Shaping a minibinder against a bacterial methyltransferase domain

One tyrosine stood out on the target, lying where the binder's first helix and its tail met. The target was a bacterial methyltransferase domain-containing protein, and the binder was a 63-residue minibinder. All structures and effects on binding here were computed, so they are plausible estimates and not measurements.

Target sequence: MGETGGTYTEAQPGVQWYYEQYAQALADRYEALTFDGLYEGMLSFLPGAPARAADIGAGTGRDAAALARRGYRVTAVEPVREMRAVAARLHQQPVEWVADALPGLSRVEGPFELLLLSAVWMHLDEDERPFAMERVAGLLTGGGRLLMTLRHGEPPRDRRMFDVSADETEALAAQHGLRRIHRSGGDDRLGRSGVRWSRLVFEKAAETPETPEAPETAPGE

Starting binder: MTEEELQEILRFLRGIAEWLQSRGFNMSDLFERMDKAAEEGPTEEQLEQFEKEILAKVDEFLQ

In silico complex, binder last:
Amino acid sequence: MGETGGTYTEAQPGVQWYYEQYAQALADRYEALTFDGLYEGMLSFLPGAPARAADIGAGTGRDAAALARRGYRVTAVEPVREMRAVAARLHQQPVEWVADALPGLSRVEGPFELLLLSAVWMHLDEDERPFAMERVAGLLTGGGRLLMTLRHGEPPRDRRMFDVSADETEALAAQHGLRRIHRSGGDDRLGRSGVRWSRLVFEKAAETPETPEAPETAPGE
Amino acid sequence: MTEEELQEILRFLRGIAEWLQSRGFNMSDLFERMDKAAEEGPTEEQLEQFEKEILAKVDEFLQ
């Protein structure tokens, strides 16, 4: 039997209890905020379900599970196997897990009507952001929507994080056919001093159906 | 707990530390200590300490 990293499939009974207690400890900390609370003001921009949605950087699965409960067919993208195992213990909703991350997302197969990039974009550097935006735009259907949250404020000393502006992000998205249809700001939901957020919604231009390849020489003309 | 069980818990904790690293944290010192524990045979006391350190970083992540 192949080992899957010793998390939940091959664990001894006592070790399995340990994983369950640890998953609950993470849930008590990480999932204190609800999907509806975190994305208040953006919820009206969610496309109608059923639809395909992806949660990029899914972590403990809070947002992916919430999207699944709303009727989306959800792809949750999280590179760390042990975190995906935690999420599986915390949430019962069916979600397709993909071991991948920004900026490449090479294992993610679109198209999606909704992409959620919550609190992940600010970890990309100046060289990575253009590549990542091109990839994200390519994963959306025509008319599809990207919901993004950006953390602003002094980057913490011991974390690789960048203070990326909403203006830069809008300009970059526009270069890839993503028009900003909503922008709001706000204080940190966890009350952290000096931390503010931008909440952005982009919409990919609908691809105009090409007139069938019909110069005056098309068959039947 | 058996040596096998302790190693399995250590691998799990290391994976969660890797998740913190993906969120920008510098986990190099913790990884070095975890690697040494894996080589020498982790103890329950070491795993409890690693867990406390990881949860403290999760608390920092959420703040």

That tyrosine was target Tyr30. The binder's first helix ran along target Val15, Tyr18, Tyr19 and Tyr22 and reached Glu78, Val80 and Met83. The following loop paired with the backbone of target Asp158 to Arg160, while the third helix and tail lay against target Leu26, Arg29 and Tyr30. Each new design was made from the best so far, called the working design.

With Leu13→Gln in place, predicted binding was stronger than for the starting binder. In the first helix, leucine had rested against target Tyr22. Glutamine instead hydrogen-bonded to target Tyr18, which lost its bond to binder Glu51. An amide probably suited this spot because tyrosines offer polar hydroxyls as well as rings. The mutation was kept.

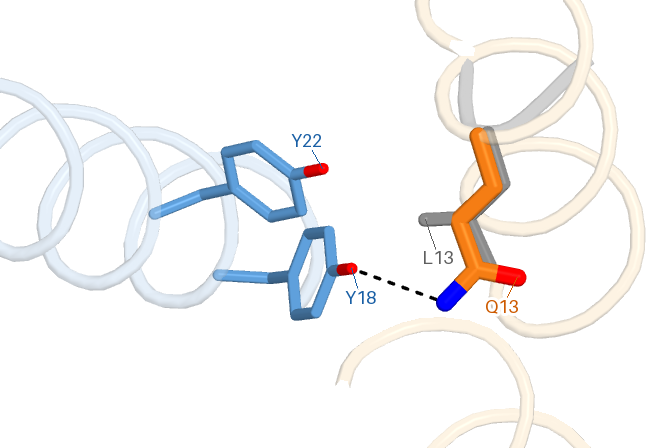
Leu13→Gln beside target Tyr18 and Tyr22, with the old side chain gray, the new one orange and target residues blue. These views use one predicted model apiece and draw its polar contacts as dashes; the text follows the consensus of the predictions, so the two can differ.

Under Arg23→Pro + Asp59→Gly, the interaction was predicted to be strongly disfavoured relative to the working design, and the binder could not be placed reliably. Binder Arg23 had bonded to the backbone of target Gly57 and paired with Glu78, while binder Asp59 had paired with target Arg29. Both charges were removed, and proline and glycine tend to destabilize helices, so either mutation could have been responsible.

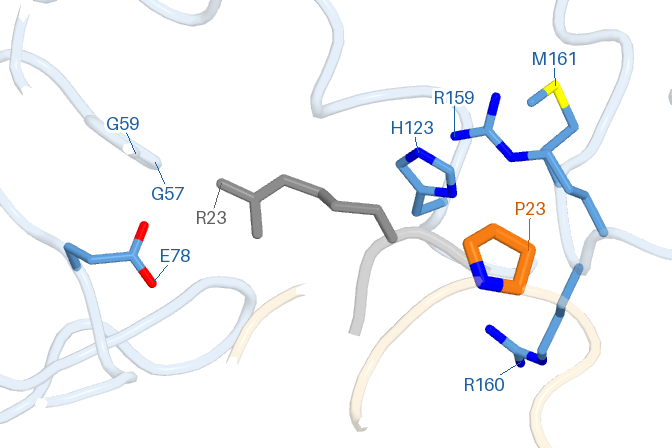
Arg23→Pro, overlaid on the earlier pose, near target Gly57, Glu78 and Arg159.

Modelled next was Trp19→Leu + Leu62→Tyr, which appeared to impair binding severely. Binder Trp19 had lain against target Val80 and Met83, and binder Leu62 against target Arg29 and Tyr30. No dependable arrangement emerged, so the cost of shrinking one side chain could not be separated from that of enlarging the other.

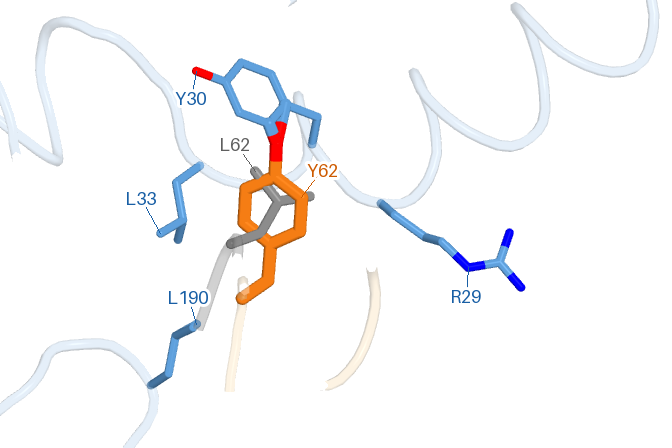
Leu62→Tyr near target Arg29, Tyr30, Leu33 and Leu190.

The predicted affinity of the Lys57→Arg design stayed about level with the working design. Lysine in the third helix had formed a salt bridge with target Asp158, whereas arginine found no lasting partner. That bridge apparently contributed little, as is common for exposed charge pairs. Lysine was retained.

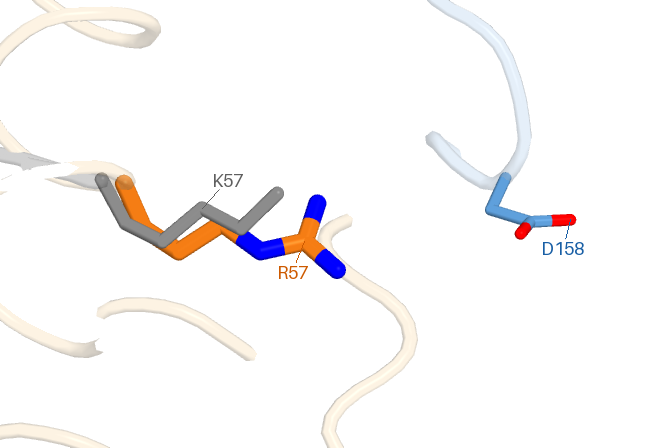
Lys57→Arg near target Asp158.

The complex bearing Leu62→Pro was predicted to be tighter than with the working design. This tail residue moved from target Arg29 and Tyr30 to Leu190 and Arg192. Elsewhere, binder Glu8, Ile16 and Ile54 gained packing against target Tyr19, Leu26 and Tyr22, respectively, although binder Gln63 lost its backbone bond to target Arg192. Proline restricts the backbone and may have settled the tail in a useful position. It was carried forward.

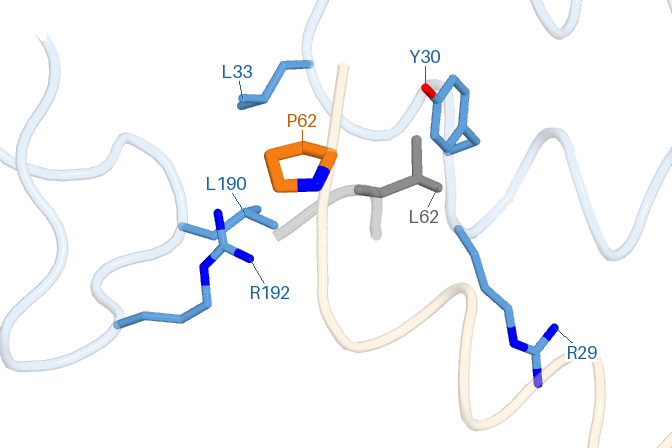
Leu62→Pro among target Arg29, Tyr30, Leu190 and Arg192.

With Arg23→Thr + Phe61→Trp in place, predicted binding was far weaker than for the working design, and the binder's position became uncertain. Arginine had reached target Tyr30, Gly57 and Glu78, and phenylalanine had touched target Tyr30 and Arg159. Threonine lacked arginine's reach and charge, a plausible cause, though the bulkier ring in the tail may also have mattered.

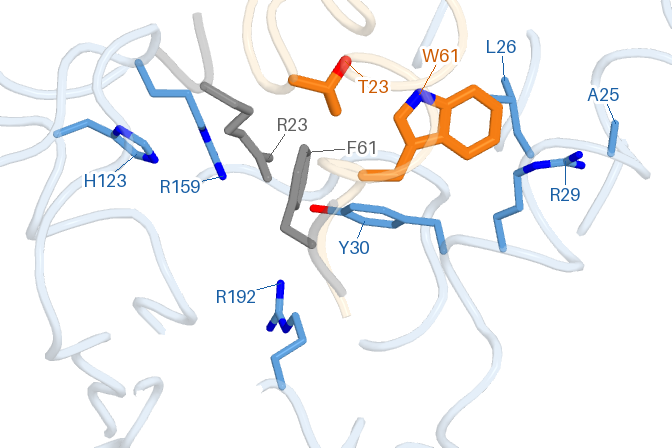
Arg23→Thr + Phe61→Trp, overlaid on the earlier pose, near target Tyr30, His123 and Arg159.

Under Met1→Trp + Phe61→Lys, the computed interaction was strongly disfavoured. Methionine had made no steady contact, but tryptophan lay against target Gly14, Val15 and Tyr18. At the other end, lysine gave up phenylalanine's contacts with target Tyr30 and Arg159. A positive charge may have been unwelcome near that arginine, or the new tryptophan may have shifted the binder.

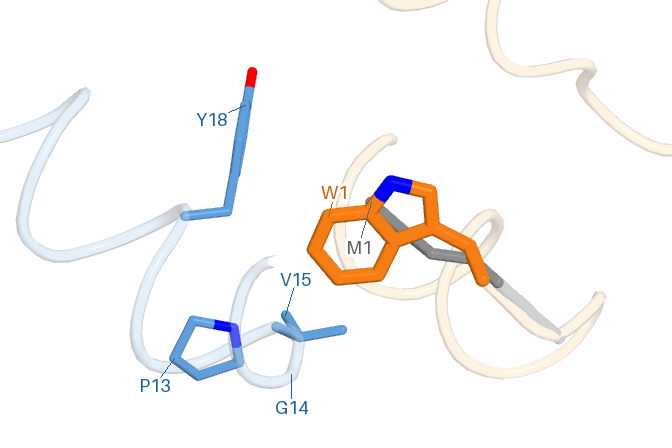
Met1→Trp near target Gly14, Val15 and Tyr18, with the old binder overlaid on the new pose.

The predicted affinity of the Ile54→Arg design sank far below that of the working design. Isoleucine in the third helix had leaned on target Tyr22, and with arginine no trustworthy complex was obtained. A long, charged side chain probably fitted poorly at this hydrophobic contact, or disturbed the packing of the binder's own helices.

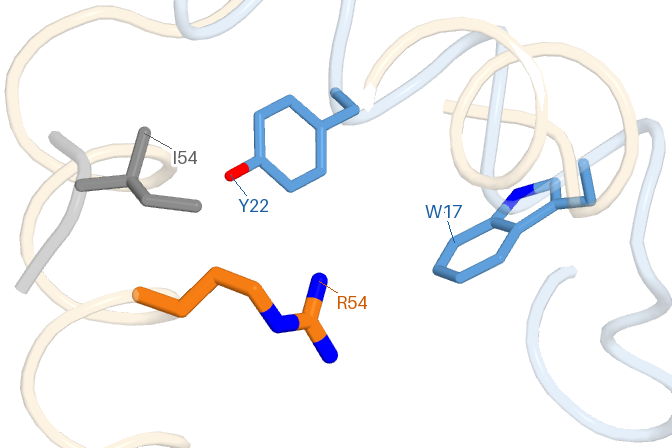
Ile54→Arg, overlaid on the earlier pose, near target Trp17 and Tyr22.

The modelled complex bearing Phe61→Ala was about as tight as with the working design. Alanine still touched target Tyr30 but no longer Arg159, which gained a hydrogen bond from the backbone of binder Glu60. The ring thus seemed dispensable, suggesting that its loss alone did not explain the result of Met1→Trp + Phe61→Lys. The working design kept phenylalanine.

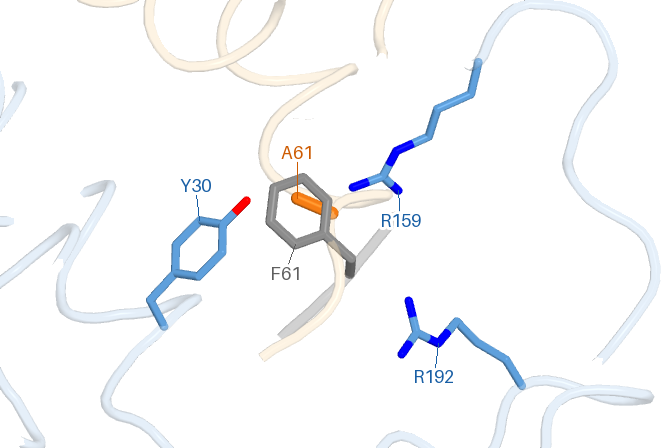
Phe61→Ala near target Tyr30, Arg159 and Arg192.

With Glu51→Asp in place, predicted binding was about the same as for the working design. The shorter acid in the third helix left target Tyr22 and hydrogen-bonded to Tyr18, while binder Asn26 lost its backbone bond to target Asp158. Gains and losses may have cancelled, and the mutation was not adopted.

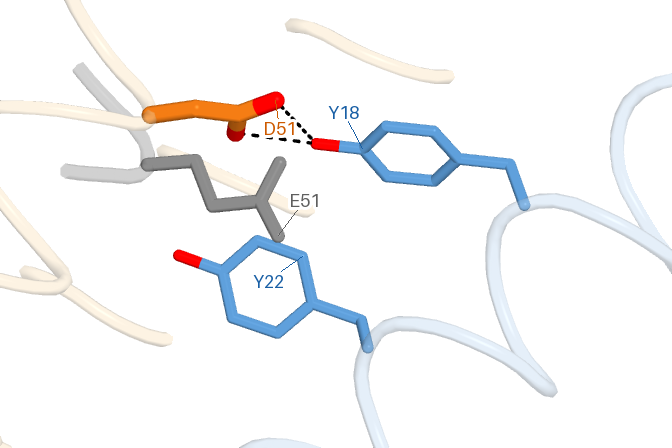
Glu51→Asp beside target Tyr18 and Tyr22.

Under Glu8→Asp + Arg23→Asn, the interaction was predicted to be disfavoured. In the first helix, glutamate had hydrogen-bonded to target Tyr19, but aspartate only grazed it and Val15. Asparagine kept a backbone bond to target Arg159 but lost arginine's links to target Tyr30, Gly57, Glu78 and His123. Both replacements seemed too short for the old partners, and neither could be blamed alone.

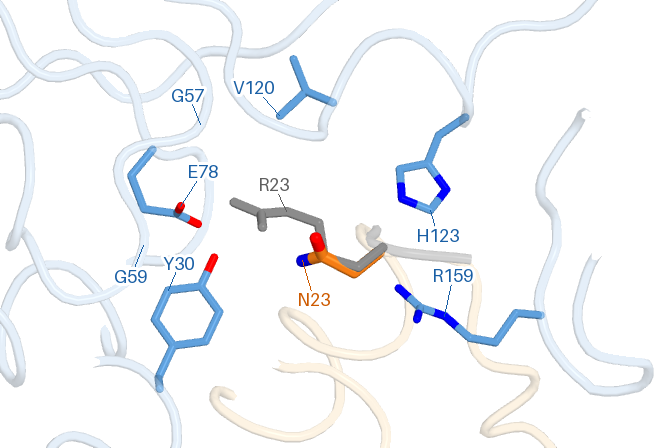
Arg23→Asn near target Tyr30, Gly57, Glu78 and Arg159.

Modelled next was Arg23→Ser, which appeared to impair binding greatly. Serine retained the backbone bond to target Arg159, but the salt bridge with Glu78 and the bonds to Tyr30, Gly57 and His123 disappeared. This single mutation isolated binder position 23, and suggested that the site favoured a long, positive side chain able to donate hydrogen bonds in several directions.

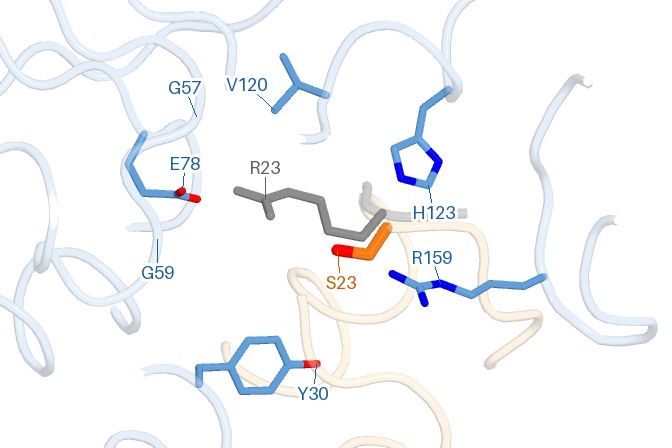
Arg23→Ser near target Tyr30, Gly57, Glu78 and His123.

The predicted affinity of the Arg23→Leu + Val58→Leu design fell far below that of the working design, with no reliable placement on the target. Leucine could not supply arginine's polar bonds, which may have been explanation enough. Binder Val58 had nestled against target Leu26 and Arg29, and whether a larger residue could fit there remained unresolved.

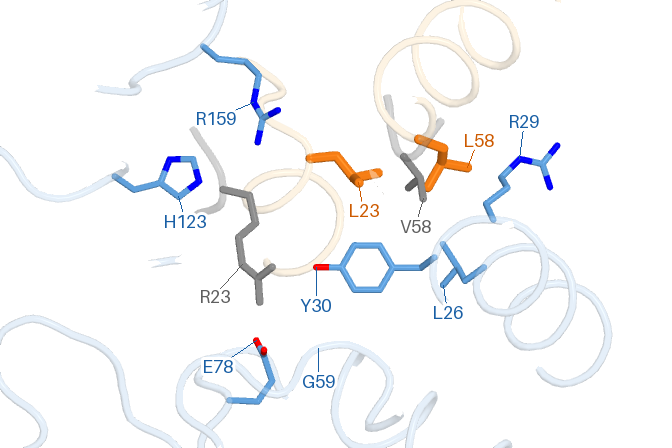
Arg23→Leu + Val58→Leu, overlaid on the earlier pose, near target Leu26, Arg29 and Glu78.

The complex bearing Gly24→Arg + Asp59→Gln was predicted to be looser than with the working design. The new loop arginine kept glycine's backbone bond to target Arg160 and touched His123, but brought its positive charge close to that of Arg160. Glutamine still lay against target Arg29 without aspartate's salt bridge. Either change could have worsened the charge match with this arginine-rich surface.

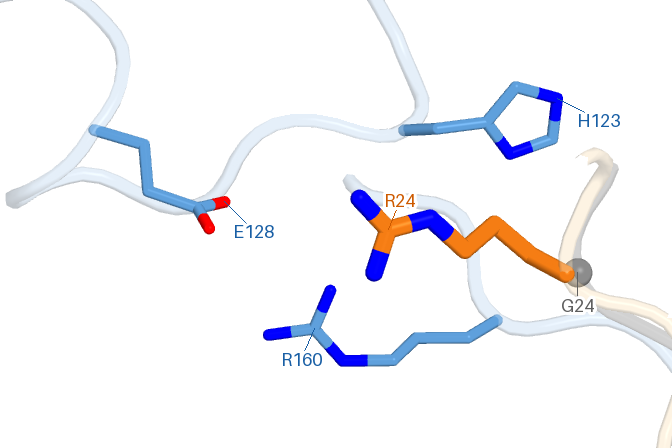
Gly24→Arg near target His123, Glu128 and Arg160.

With Trp19→Phe in place, predicted binding roughly matched the working design. Phenylalanine preserved this first-helix position's contacts with target Tyr30, Gly59, Val80 and Met83, and also touched Glu78. A smaller aromatic ring apparently filled the space adequately. With no advantage to the mutation, tryptophan stayed.

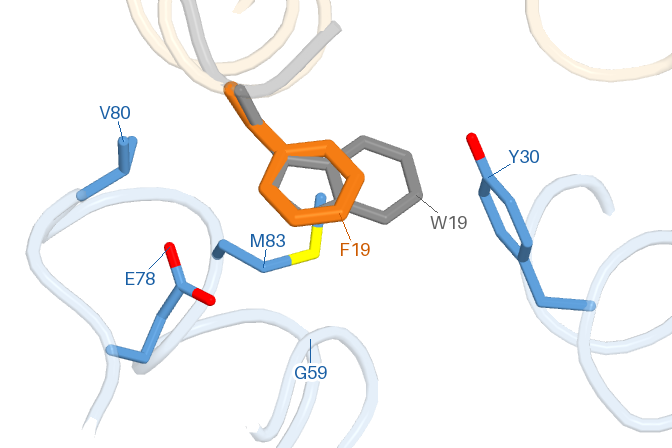
Trp19→Phe among target Tyr30, Gly59, Glu78, Val80 and Met83.

Under Arg11→Asn + Trp19→Val, the computed interaction was heavily disfavoured. Binder position 11 only brushed target Glu82, before and after. Valine still met target Val80 and Met83 but fell short of Tyr30 and Gly59, and binder Arg23 lost its bond to target Gly57. The contacts pointed toward the missing ring, although the paired mutations left that unproven.

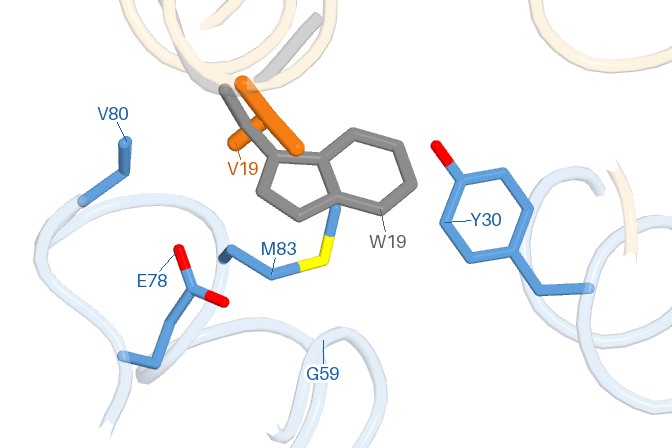
Trp19→Val among target Tyr30, Gly59, Val80 and Met83.

Modelled next was Ser22→Thr + Gln63→Phe, which appeared to enhance binding. Threonine, like serine before it, made only glancing contact, near target Pro79, Val80 and His123. The terminal glutamine had scarcely engaged the target, whereas phenylalanine settled against target Arg29, Tyr30, Leu33 and Leu190. Covering that largely hydrophobic patch was a plausible source of the gain, but neither mutation was tested alone. Both were kept.

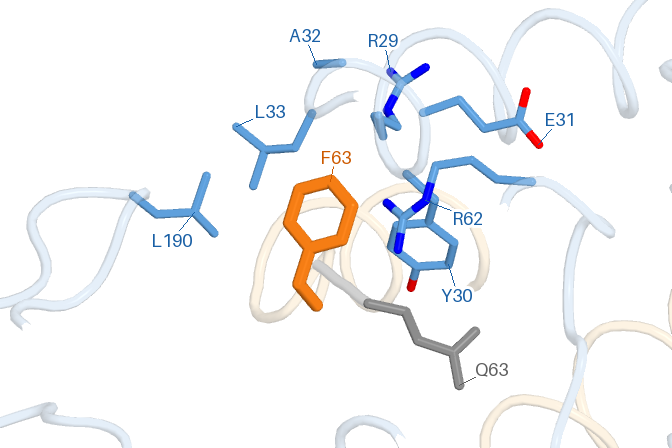
Gln63→Phe among target Arg29, Tyr30, Leu33 and Leu190.

The predicted affinity of the Trp19→Ile design sank far below that of the updated working design. Isoleucine touched target Met83 but lost Tyr30, Gly59 and Val80, and binder Arg23 again lost its bond to target Gly57. Hydrophobicity alone seemed insufficient here. A flat ring probably both spanned the site and helped position the arginine one helical turn away.

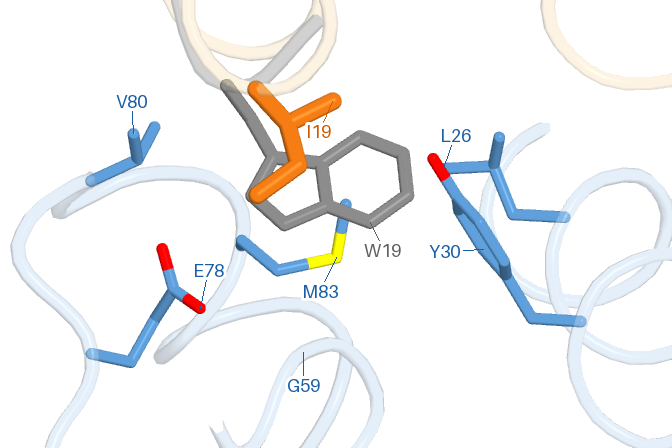
Trp19→Ile among target Tyr30, Gly59, Val80 and Met83.

The best design overall carried Leu13→Gln + Ser22→Thr + Leu62→Pro + Gln63→Phe. It was predicted to bind far better than the starting binder, and its interface was modelled with confidence.

Final binder: MTEEELQEILRFQRGIAEWLQTRGFNMSDLFERMDKAAEEGPTEEQLEQFEKEILAKVDEFPF

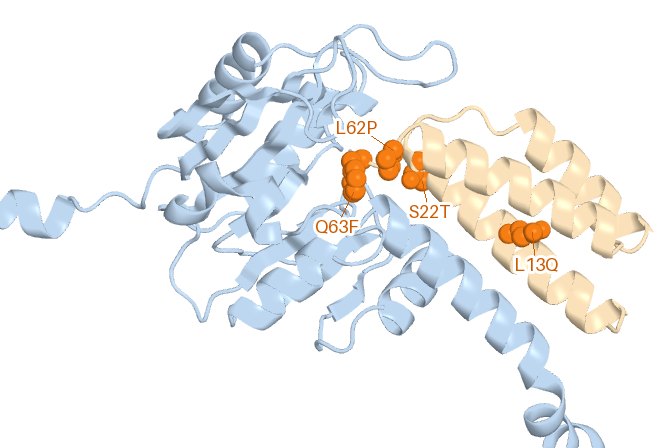
The whole final complex, with the target pale blue, the binder pale orange and side chains that differ from the start as orange spheres.

Taken together, the predictions favoured a binder anchored by an aromatic ring at position 19 and arginine at position 23. Tryptophan or phenylalanine served against target Tyr30, Gly59, Val80 and Met83. Every design that replaced the arginine fared worse. Its bonds to target Gly57 and Arg159 persisted in the final complex, although the salt bridge with Glu78 was no longer evident.

Around that anchor, the predictions favoured glutamine at binder position 13, finally bonded to target Tyr18 and Tyr22, and proline at position 62. They also favoured phenylalanine at position 63, over target Leu33 and Leu190, in combination with threonine at binder position 22. Aspartate at binder position 51, arginine at 57 and alanine at 61 were tolerated without benefit. The mutations to avoid were aliphatic residues at 19, replacements of Arg23 and arginine at 54. Less certainly, because the evidence came from paired mutations, the predictions favoured keeping binder Asp59 opposite target Arg29 and keeping positive charges away from binder positions 24 and 61.